Target, the FagA protein from Aquabacterium (possibly a single domain of it): MERWDFLAMRVRCALYPDDPRVIDQLFTMGGWLHDSGDACAWDVAHRTANVLMDTAEDTALPWQWRCQCLDQVARPLGVMQHIGRMSDAPPHMSSEYRRITQALVQRLSALEIHRESW

Starting design, a 92-residue minibinder: QIVEDIKKLFKDFFANEEDQKNFAAVFSLSPEELEELIEEAKTGDYEERKKVLMKLIKILLKIGKKVKNKKKKREFHKVAAELLEELEKIMQ

The predicted pose of the binder on its target:
């Protein structure tokens, strides 16, 4: 978890805005946390999607970096959408997952509209 | 150095009562508790300083997201980036 948080901060602060490999490193560390049992798939996807969206929405950061983060949101968001549609979870949990996922989809859609007008 | 930059930034921020109320509502953290975190970043051992720096970076970025004034927003981001650079030096 600590290494994931560190990579997330590198992304969120745009410390190396010309090196998109830190985003790939974030995804790789998230996968490792899931595979090792340290975090569930929902937690990894939800945390990663929020880091990318918060970064993409931050107007203080370089435009190119914001766009790269925005381009990558679909990956963790797709995992969240899949989990929200699973029939194995209790109906209340599935409903809550779908609600949270829809809120992120709305944020993504709003920012994509703004990107098209630039 | 970096501790003084953080203290100045929050001193200016908390001069506004509305910002102070918004901070308390979001973080459940008093200005006194924040001051203690800032001091721990200066005087703590390696593990304590690392944890406190990560927490302070998260706080600064969350405040920066909510602040409407673009100059102040950039100040919070700038200090957060400075803390992350310091954290990277410590972790090497």
């Amino acid at each position: 978890m600590e290494r994931w948080d560190f990579l997330a901060m590198r992304v969120r602060c745009a410390l190396y805005p010309d090196d998109p490999r830190v985003i790939d490193q974030l995804f790789t560390m998230g996968g490792w946390l899931h595979d090792s049992g340290d975090a569930c798939a929902w937690d990894v996807a939800h945390r990663t999607a929020n880091v990318l969206m918060d970064t993409a929405e931050d107007t203080a950061l370089p435009w190119q970096w914001r766009c790269q983060c925005l381009d990558q949101v679909a990956r963790p968001l797709g995992v969240m959408q899949h989990i929200g549609r699973m029939s194995d979870a209790p109906p209340h949990m599935s409903s809550e997952y779908r609600r949270i996922t829809q809120a992120l989809v709305q944020r993504l859609s709003a920012l994509e509209i703004h990107r098209e007008s630039w | 150095q970096i501790v003084e930059d953080i203290k100045k930034l929050f001193k200016d921020f908390f001069a506004n009562e509305e910002d102070q109320k918004n901070f308390a509502a979001v973080f459940s953290l008093s200005p006194e508790e924040l001051e203690e975190l800032i001091e721990e970043a200066k005087t703590g051992d390696y593990e304590e300083r690392k944890k406190v720096l990560m927490k302070l970076i998260k706080i600064l970025l969350k405040i920066g997201k909510k602040v409407k004034n673009k100059k102040k927003k950039r100040e919070f981001h700038k200090v957060a980036a400075e803390l992350l650079e310091e954290l990277e030096k410590i972790m090497q």

The binder meets the target through its fourth and fifth helices. On the target, the site includes a helical stretch with hydrophobic Phe6, Met9 and Cys13 among charged Glu2, Asp5, Arg10 and Arg12, followed by loop residues Leu15 and Tyr16. A second stretch runs from Asp54 to Leu61.

Every verdict on binding comes from a prediction for the interface, so structures and outcomes alike are computed, not measured. Each round replaces binder residues in the best design so far, called the reference, and compares the variant with it.

## Round 1

With leucine 61 to tryptophan, histidine 77 to glutamate and alanine 80 to leucine, predicted affinity for the target decreases. In the reference, the binder's Leu61 rests against target Arg12 and Cys13, its His77 hydrogen-bonds to the Cys13 backbone, and its Ala80 grazes Cys13. The variant cannot be placed reliably. Two larger side chains may crowd this spot, but no single replacement can be blamed.

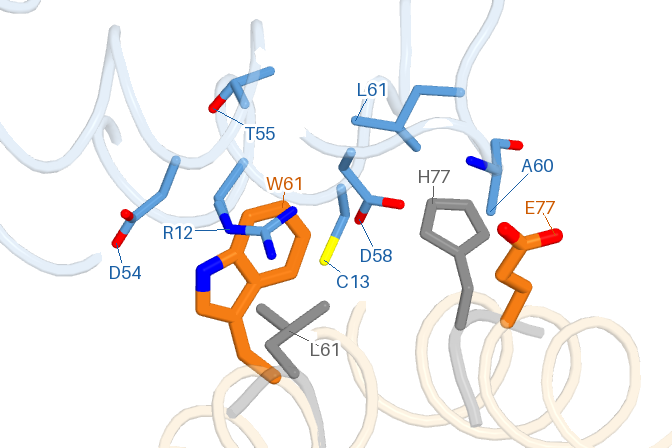
Leucine 61 to tryptophan and histidine 77 to glutamate, laid onto the reference pose near target Arg12, Cys13 and Ala60, with old side chains gray, new ones orange and target residues blue. Only one of the repeated predictions is pictured each time, with dashes for its possible hydrogen bonds; some don't hold up in repeat predictions, and the text doesn't count them.

## Round 2

Here leucine 84 to methionine is examined, and predicted binding is essentially unaffected. The binder's Leu84 nestles among target Phe6, Met9, Arg10, Cys13 and Leu15. Methionine keeps Phe6, Met9 and Leu15, so a similarly sized hydrophobic side chain seems to suffice. The reference stays.

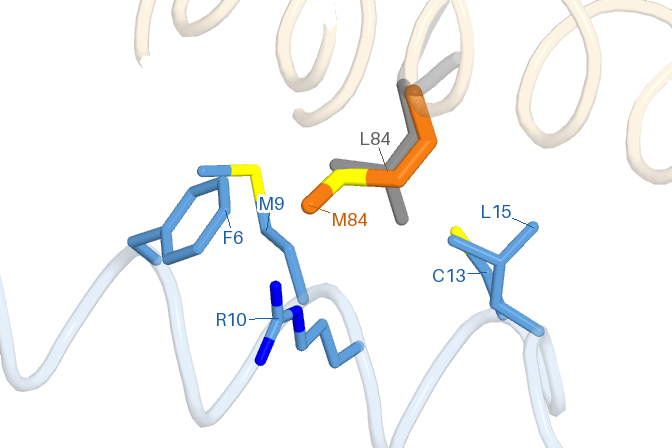
Leucine 84 to methionine, with target Phe6, Met9, Arg10, Cys13 and Leu15.

## Round 3

Methionine 54 to tyrosine, leucine 61 to tyrosine and lysine 65 to histidine together give what is probably a weaker binder, by prediction. Originally, Met54 lies against target Asp5 and Met9, Leu61 against target Arg12 and Cys13, and Lys65 forms salt bridges with target Asp54 and Glu57. No dependable arrangement emerges for the variant. Bulky rings and the loss of a positive charge are both plausible causes.

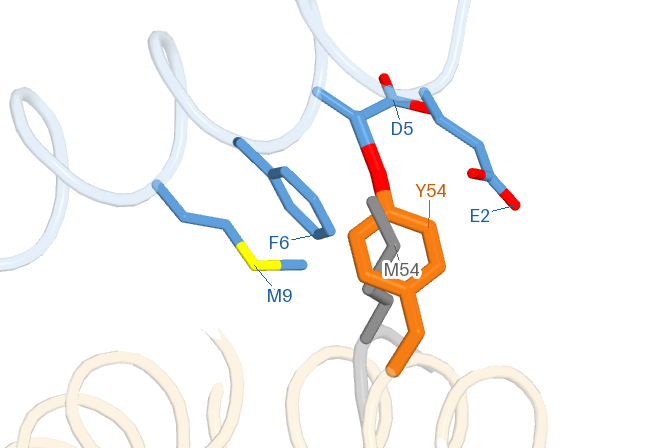
Methionine 54 to tyrosine, with target Glu2, Asp5, Phe6 and Met9.

## Round 4

The glutamate 88 to isoleucine variant's predicted affinity falls. The binder's Glu88 touches target Phe6, forms a salt bridge with Arg10 and hydrogen-bonds to Tyr16. Isoleucine can make neither polar interaction, which may be why the model finds no convincing complex.

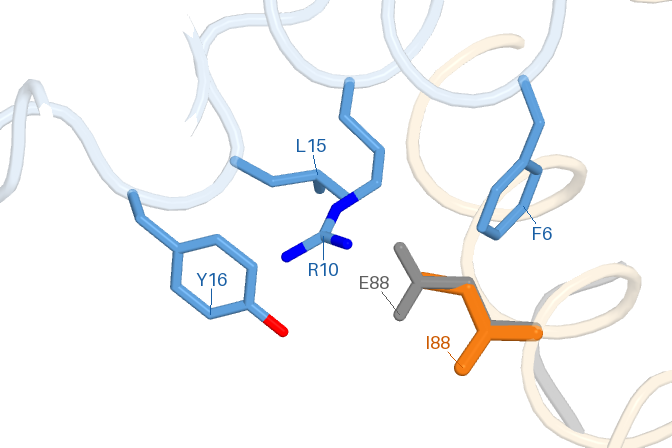
Glutamate 88 to isoleucine, with target Phe6, Arg10, Leu15 and Tyr16.

## Round 5

This round examines methionine 54 to leucine, which diminishes predicted binding. The binder's Met54 lies along target Asp5 and Met9, whereas the variant's position is uncertain. Both side chains are hydrophobic, so the difference may be shape: methionine is longer, unbranched and more adaptable.

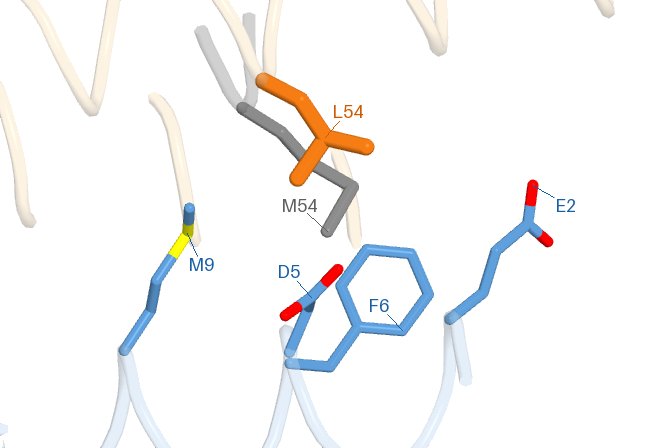
Methionine 54 to leucine, with target Glu2, Asp5, Phe6 and Met9.

## Round 6

Lysine 70 to glutamine is predicted to make a better binder. Lys70, on the fifth helix, has no lasting contact with the target, while glutamine hydrogen-bonds to target Thr59. Its neutral amide can both donate and accept hydrogen bonds, which plausibly suits a threonine hydroxyl. This variant becomes the reference.

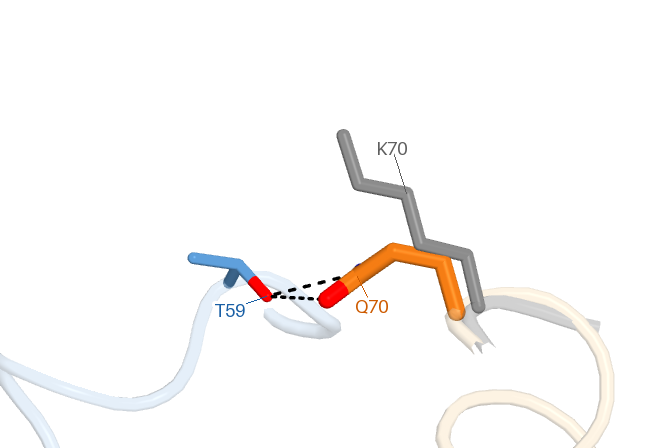
Lysine 70 to glutamine, with target Thr59.

## Round 7

With methionine 54 to phenylalanine, isoleucine 57 to leucine and leucine 87 to glutamate, predicted affinity drops sharply. In the reference, Met54 and Ile57 both touch target Met9, and Leu87 touches target Phe6. The variant has no trustworthy placement. It reshapes the surface facing Met9 and puts a charge beside an aromatic ring, and either could be costly.

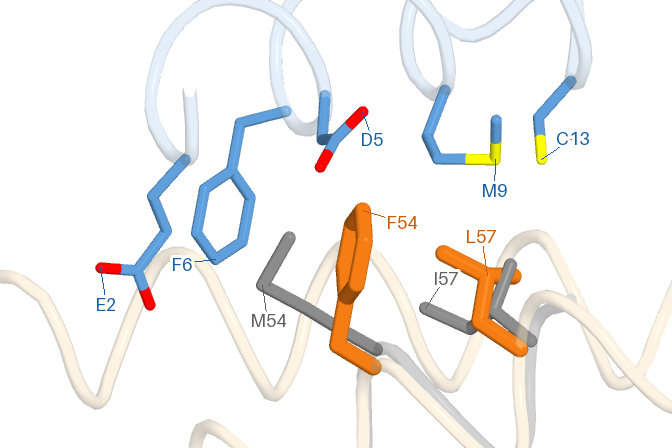
Methionine 54 to phenylalanine and isoleucine 57 to leucine, with target Asp5, Phe6 and Met9.

## Round 8

Next comes isoleucine 57 to methionine, which leaves predicted binding about the same. Both side chains lean on target Met9, and methionine apparently offers enough hydrophobic surface to stand in. The reference keeps Ile57.

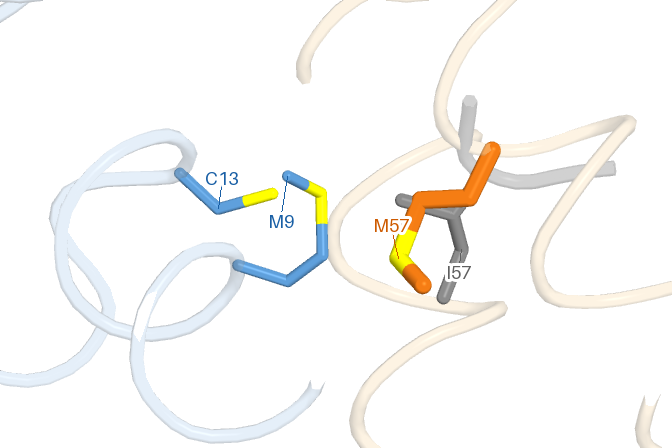
Isoleucine 57 to methionine, with target Met9 and Cys13.

## Round 9

Lysine 50 to arginine, glutamine 70 to leucine and glutamate 88 to tyrosine yield a binder expected to be weaker. The reference pairs Lys50 with target Glu2, Gln70 with target Thr59, and Glu88 with target Arg10 and Tyr16. The variant's binding mode is unresolved. Arginine keeps its charge, but leucine's side chain cannot hydrogen-bond and tyrosine cannot form a salt bridge. Their separate costs are unknown.

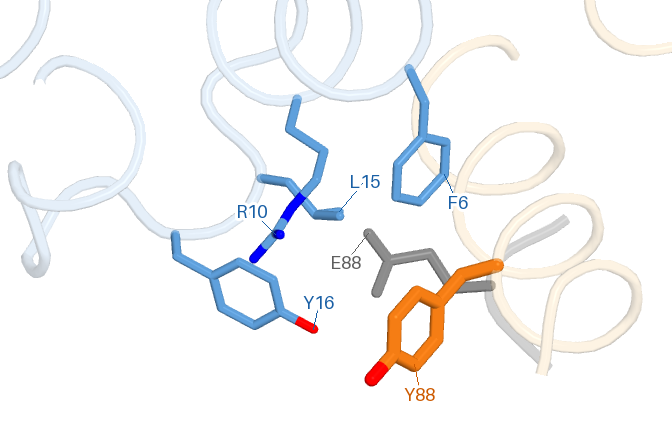
Glutamate 88 to tyrosine, with target Phe6, Arg10, Leu15 and Tyr16.

## Round 10

The glutamate 88 to aspartate variant's computed affinity decreases. Aspartate retains the salt bridge to target Arg10 and the contact with Phe6, but loses Leu15 and the hydrogen bond to Tyr16. The binder's His77 also parts from target Ala60. Charge alone seems insufficient at position 88: glutamate's extra methylene probably lets it reach Arg10 and Tyr16 together.

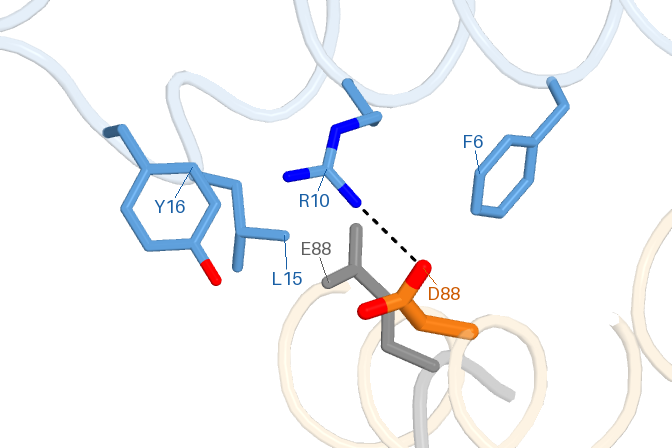
Glutamate 88 to aspartate, with target Phe6, Arg10, Leu15 and Tyr16.

## Round 11

Here lysine 58 to valine is examined, and modelled binding is diminished. The binder's Lys58 forms a salt bridge with target Asp5 and lies against Met9, while valine only brushes Met9. The lost contacts may contribute, but so may valine itself, whose branching next to the backbone suits a helix poorly.

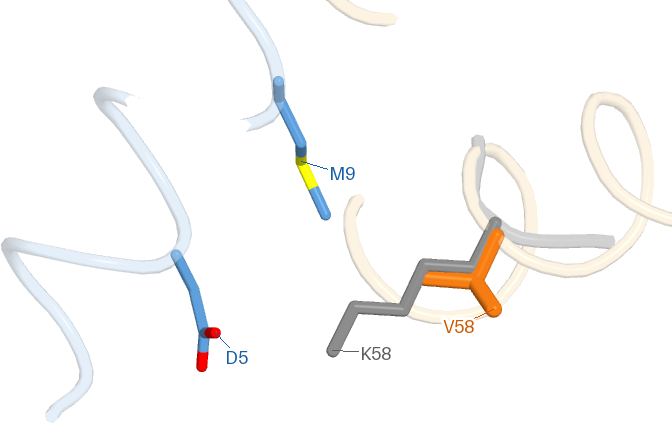
Lysine 58 to valine, with target Asp5 and Met9.

## Round 12

Isoleucine 57 to glutamine is predicted to give a much weaker binder. Ile57 sits against target Met9, and with glutamine the model cannot settle on a complex. Since the similarly sized methionine is tolerated, polarity is the likely problem.

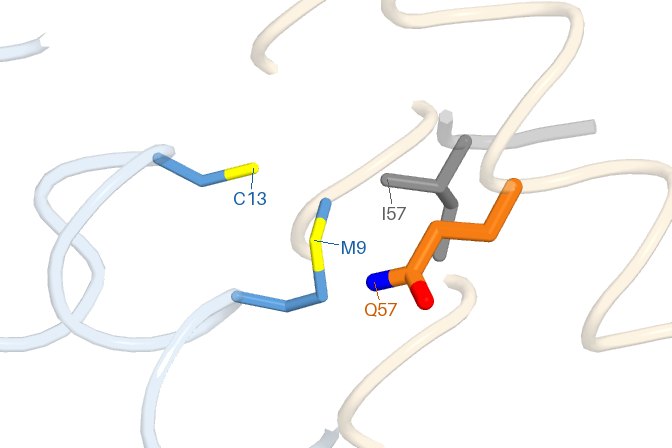
Isoleucine 57 to glutamine, with target Met9 and Cys13.

## Round 13

The glycine 64 to lysine variant's predicted affinity increases. Gly64, on the fourth helix, makes no steady contact, whereas lysine reaches target Asp58 and forms a salt bridge. That pairing apparently outweighs the nearby positive charge of target Arg12, and replacing glycine may also steady the helix. Meanwhile, the binder's His77 gains a hydrogen bond to the target's Cys13 backbone and loses touch with Ala60. This variant becomes the reference.

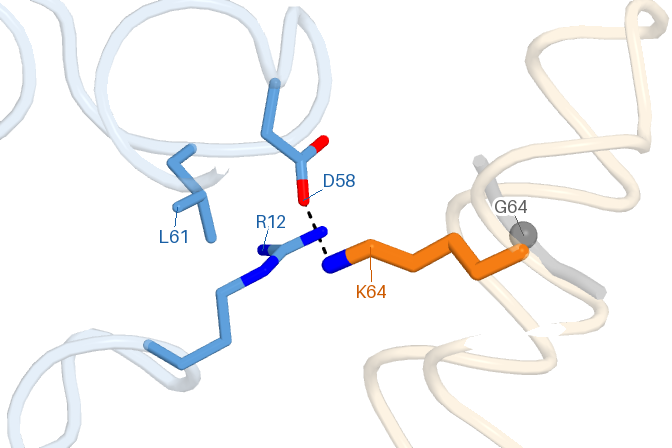
Glycine 64 to lysine, with target Arg12, Asp58 and Leu61.

## Round 14

This round combines lysine 50 to glutamate, lysine 64 to glutamate and glutamate 85 to aspartate. Predicted binding is greatly diminished. The reference's Lys50 and Lys64 pair with target Glu2 and Asp58, and its Glu85 touches target Leu15. The variant cannot be positioned with confidence. Both charge reversals would set acid against acid, a likely explanation, though neither is tested alone.

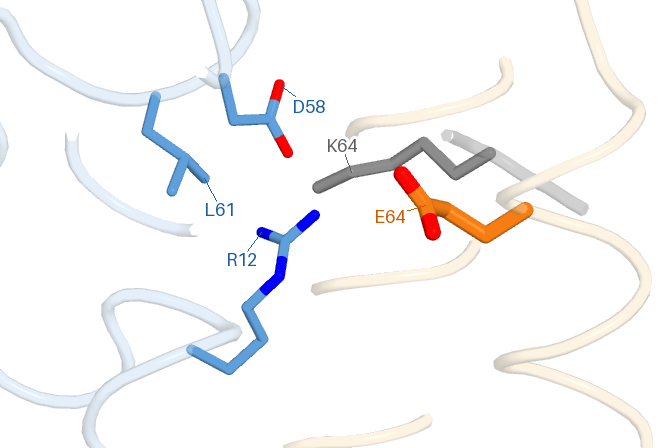
Lysine 64 to glutamate, with target Arg12, Asp58 and Leu61.

## Round 15

Lysine 73 to tyrosine, leucine 84 to alanine and glutamate 88 to glutamine make a binder expected to be far weaker. Tyr73 keeps the contact with target Ala60 and adds a hydrogen bond to Asp58. However, Ala84 no longer reaches target Phe6, Met9 or Arg10, and Gln88 leaves Phe6 and trades the Arg10 salt bridge for a hydrogen bond. The binder's Leu61 and His77 also lose interactions with target Cys13. The new bond evidently cannot offset the combined losses.

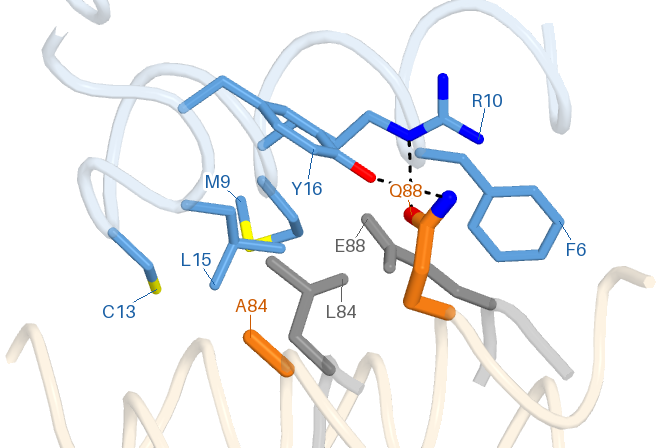
Glutamate 88 to glutamine and leucine 84 to alanine, with target Phe6, Met9, Arg10 and Tyr16.

## Round 16

With isoleucine 57 to tyrosine, lysine 64 to leucine and glutamine 70 to glycine, computed affinity falls steeply. The old side chains engage target Met9, Asp58 and Thr59, respectively, and the variant has no credible fit. It removes both polar links gained in earlier rounds and puts a large ring beside Met9, any of which could contribute.

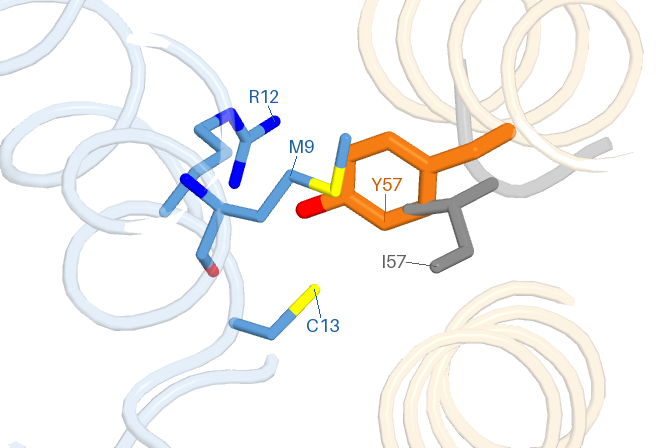
Isoleucine 57 to tyrosine, with target Met9, Arg12 and Cys13.

## Round 17

Here histidine 77 to glutamine is examined, and predicted binding is largely unaffected. Glutamine preserves the hydrogen bond to the target's Cys13 backbone and the contact with target Leu61, though it fits less closely against Cys13. Its amide seems an adequate substitute for the ring. The reference keeps His77.

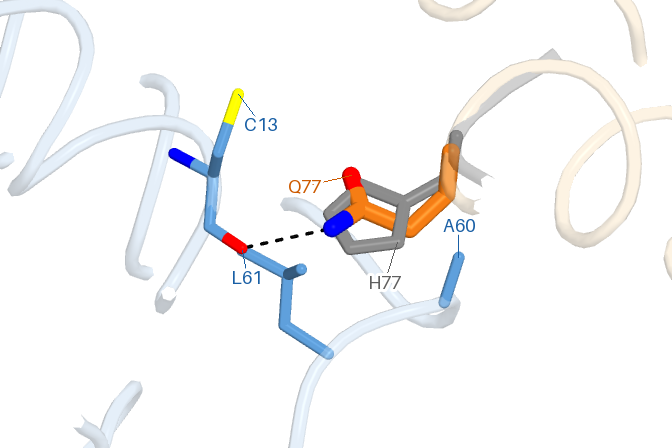
Histidine 77 to glutamine, with target Cys13, Ala60 and Leu61.

## Round 18

Lysine 58 to serine, arginine 74 to asparagine and glutamine 92 to asparagine together give a binder predicted to be stronger. Ser58 gives up the salt bridge with target Asp5 and only skims Met9. Position 74 still just grazes target Ala60, and position 92 still has no steady contact. Elsewhere, the binder's Gln70 settles against target Thr59 and adds a hydrogen bond to its backbone, while His77 regains target Ala60 but loses its bond to the Cys13 backbone.

Contacts at the replaced positions do not explain the gain, and no single replacement earns the credit. The Asp5 salt bridge is evidently dispensable here, so its loss may not fully explain valine's result. All three replacements enter the reference.

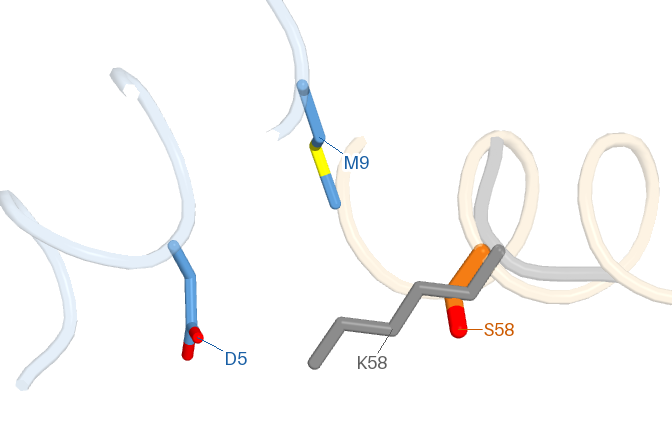
Lysine 58 to serine, with target Asp5 and Met9.

## Round 19

The isoleucine 57 to valine variant's predicted affinity decreases, so the reference stays. Both residues touch target Met9, so the contacts do not explain the difference. Valine is one carbon smaller and may fill the space less well than isoleucine or methionine.

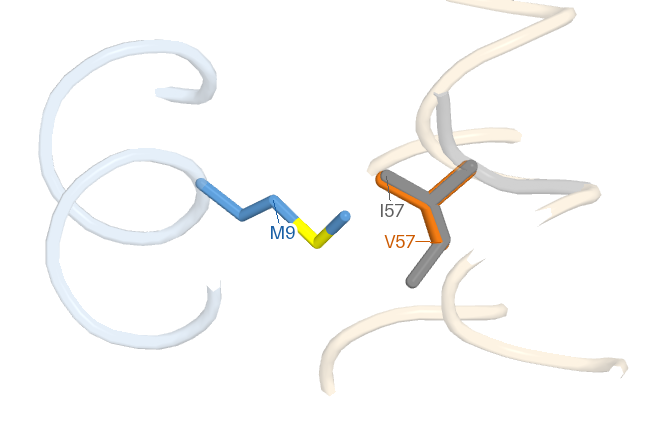
Isoleucine 57 to valine, with target Met9.

## What the predictions favor

The best design overall is the one from round 18: QIVEDIKKLFKDFFANEEDQKNFAAVFSLSPEELEELIEEAKTGDYEERKKVLMKLISILLKIKKKVKNQKKKNEFHKVAAELLEELEKIMN

It carries lysine 58 to serine, glycine 64 to lysine, lysine 70 to glutamine, arginine 74 to asparagine and glutamine 92 to asparagine. Its interface is modelled with confidence, and it is predicted to bind far better than the starting design.

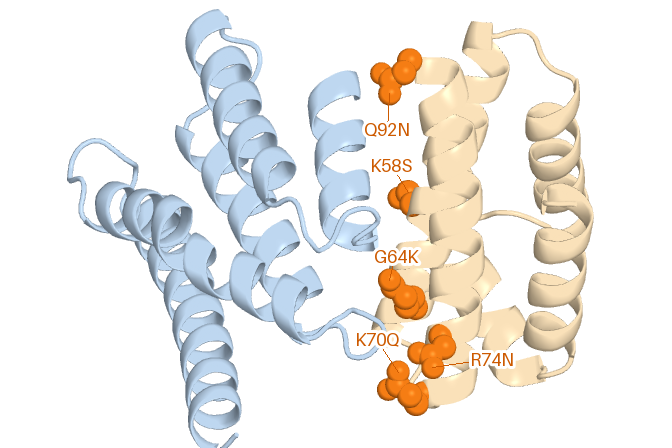
The whole final complex, with the target pale blue, the binder pale orange and side chains that differ from the start as orange spheres.

The predictions favor a hydrophobic center over target Phe6, Met9 and Cys13, supplied by the binder's Met54, Ile57, Leu61, Leu84, Leu87 and Met91. Size and shape matter: methionine is preferred to leucine at 54, isoleucine or methionine suits 57, and leucine or methionine suits 84.

Around that center, they favor polar side chains long enough to reach their partners: glutamate at binder position 88 for target Arg10 and Tyr16, lysine at 64 for target Asp58, and glutamine at 70 for target Thr59. Histidine or glutamine serves at 77. The binder's Lys50 and Lys65 complement target Glu2 and Asp54, though neither is tested alone.

The replacements to avoid, by prediction, are a polar or smaller residue at 57, a shorter or nonpolar one at 88, and valine at 58. Aromatic rings at 54, 57 or 61, acids facing the target's acids, and alanine at 84 also look unfavorable, but that evidence comes only from combined replacements.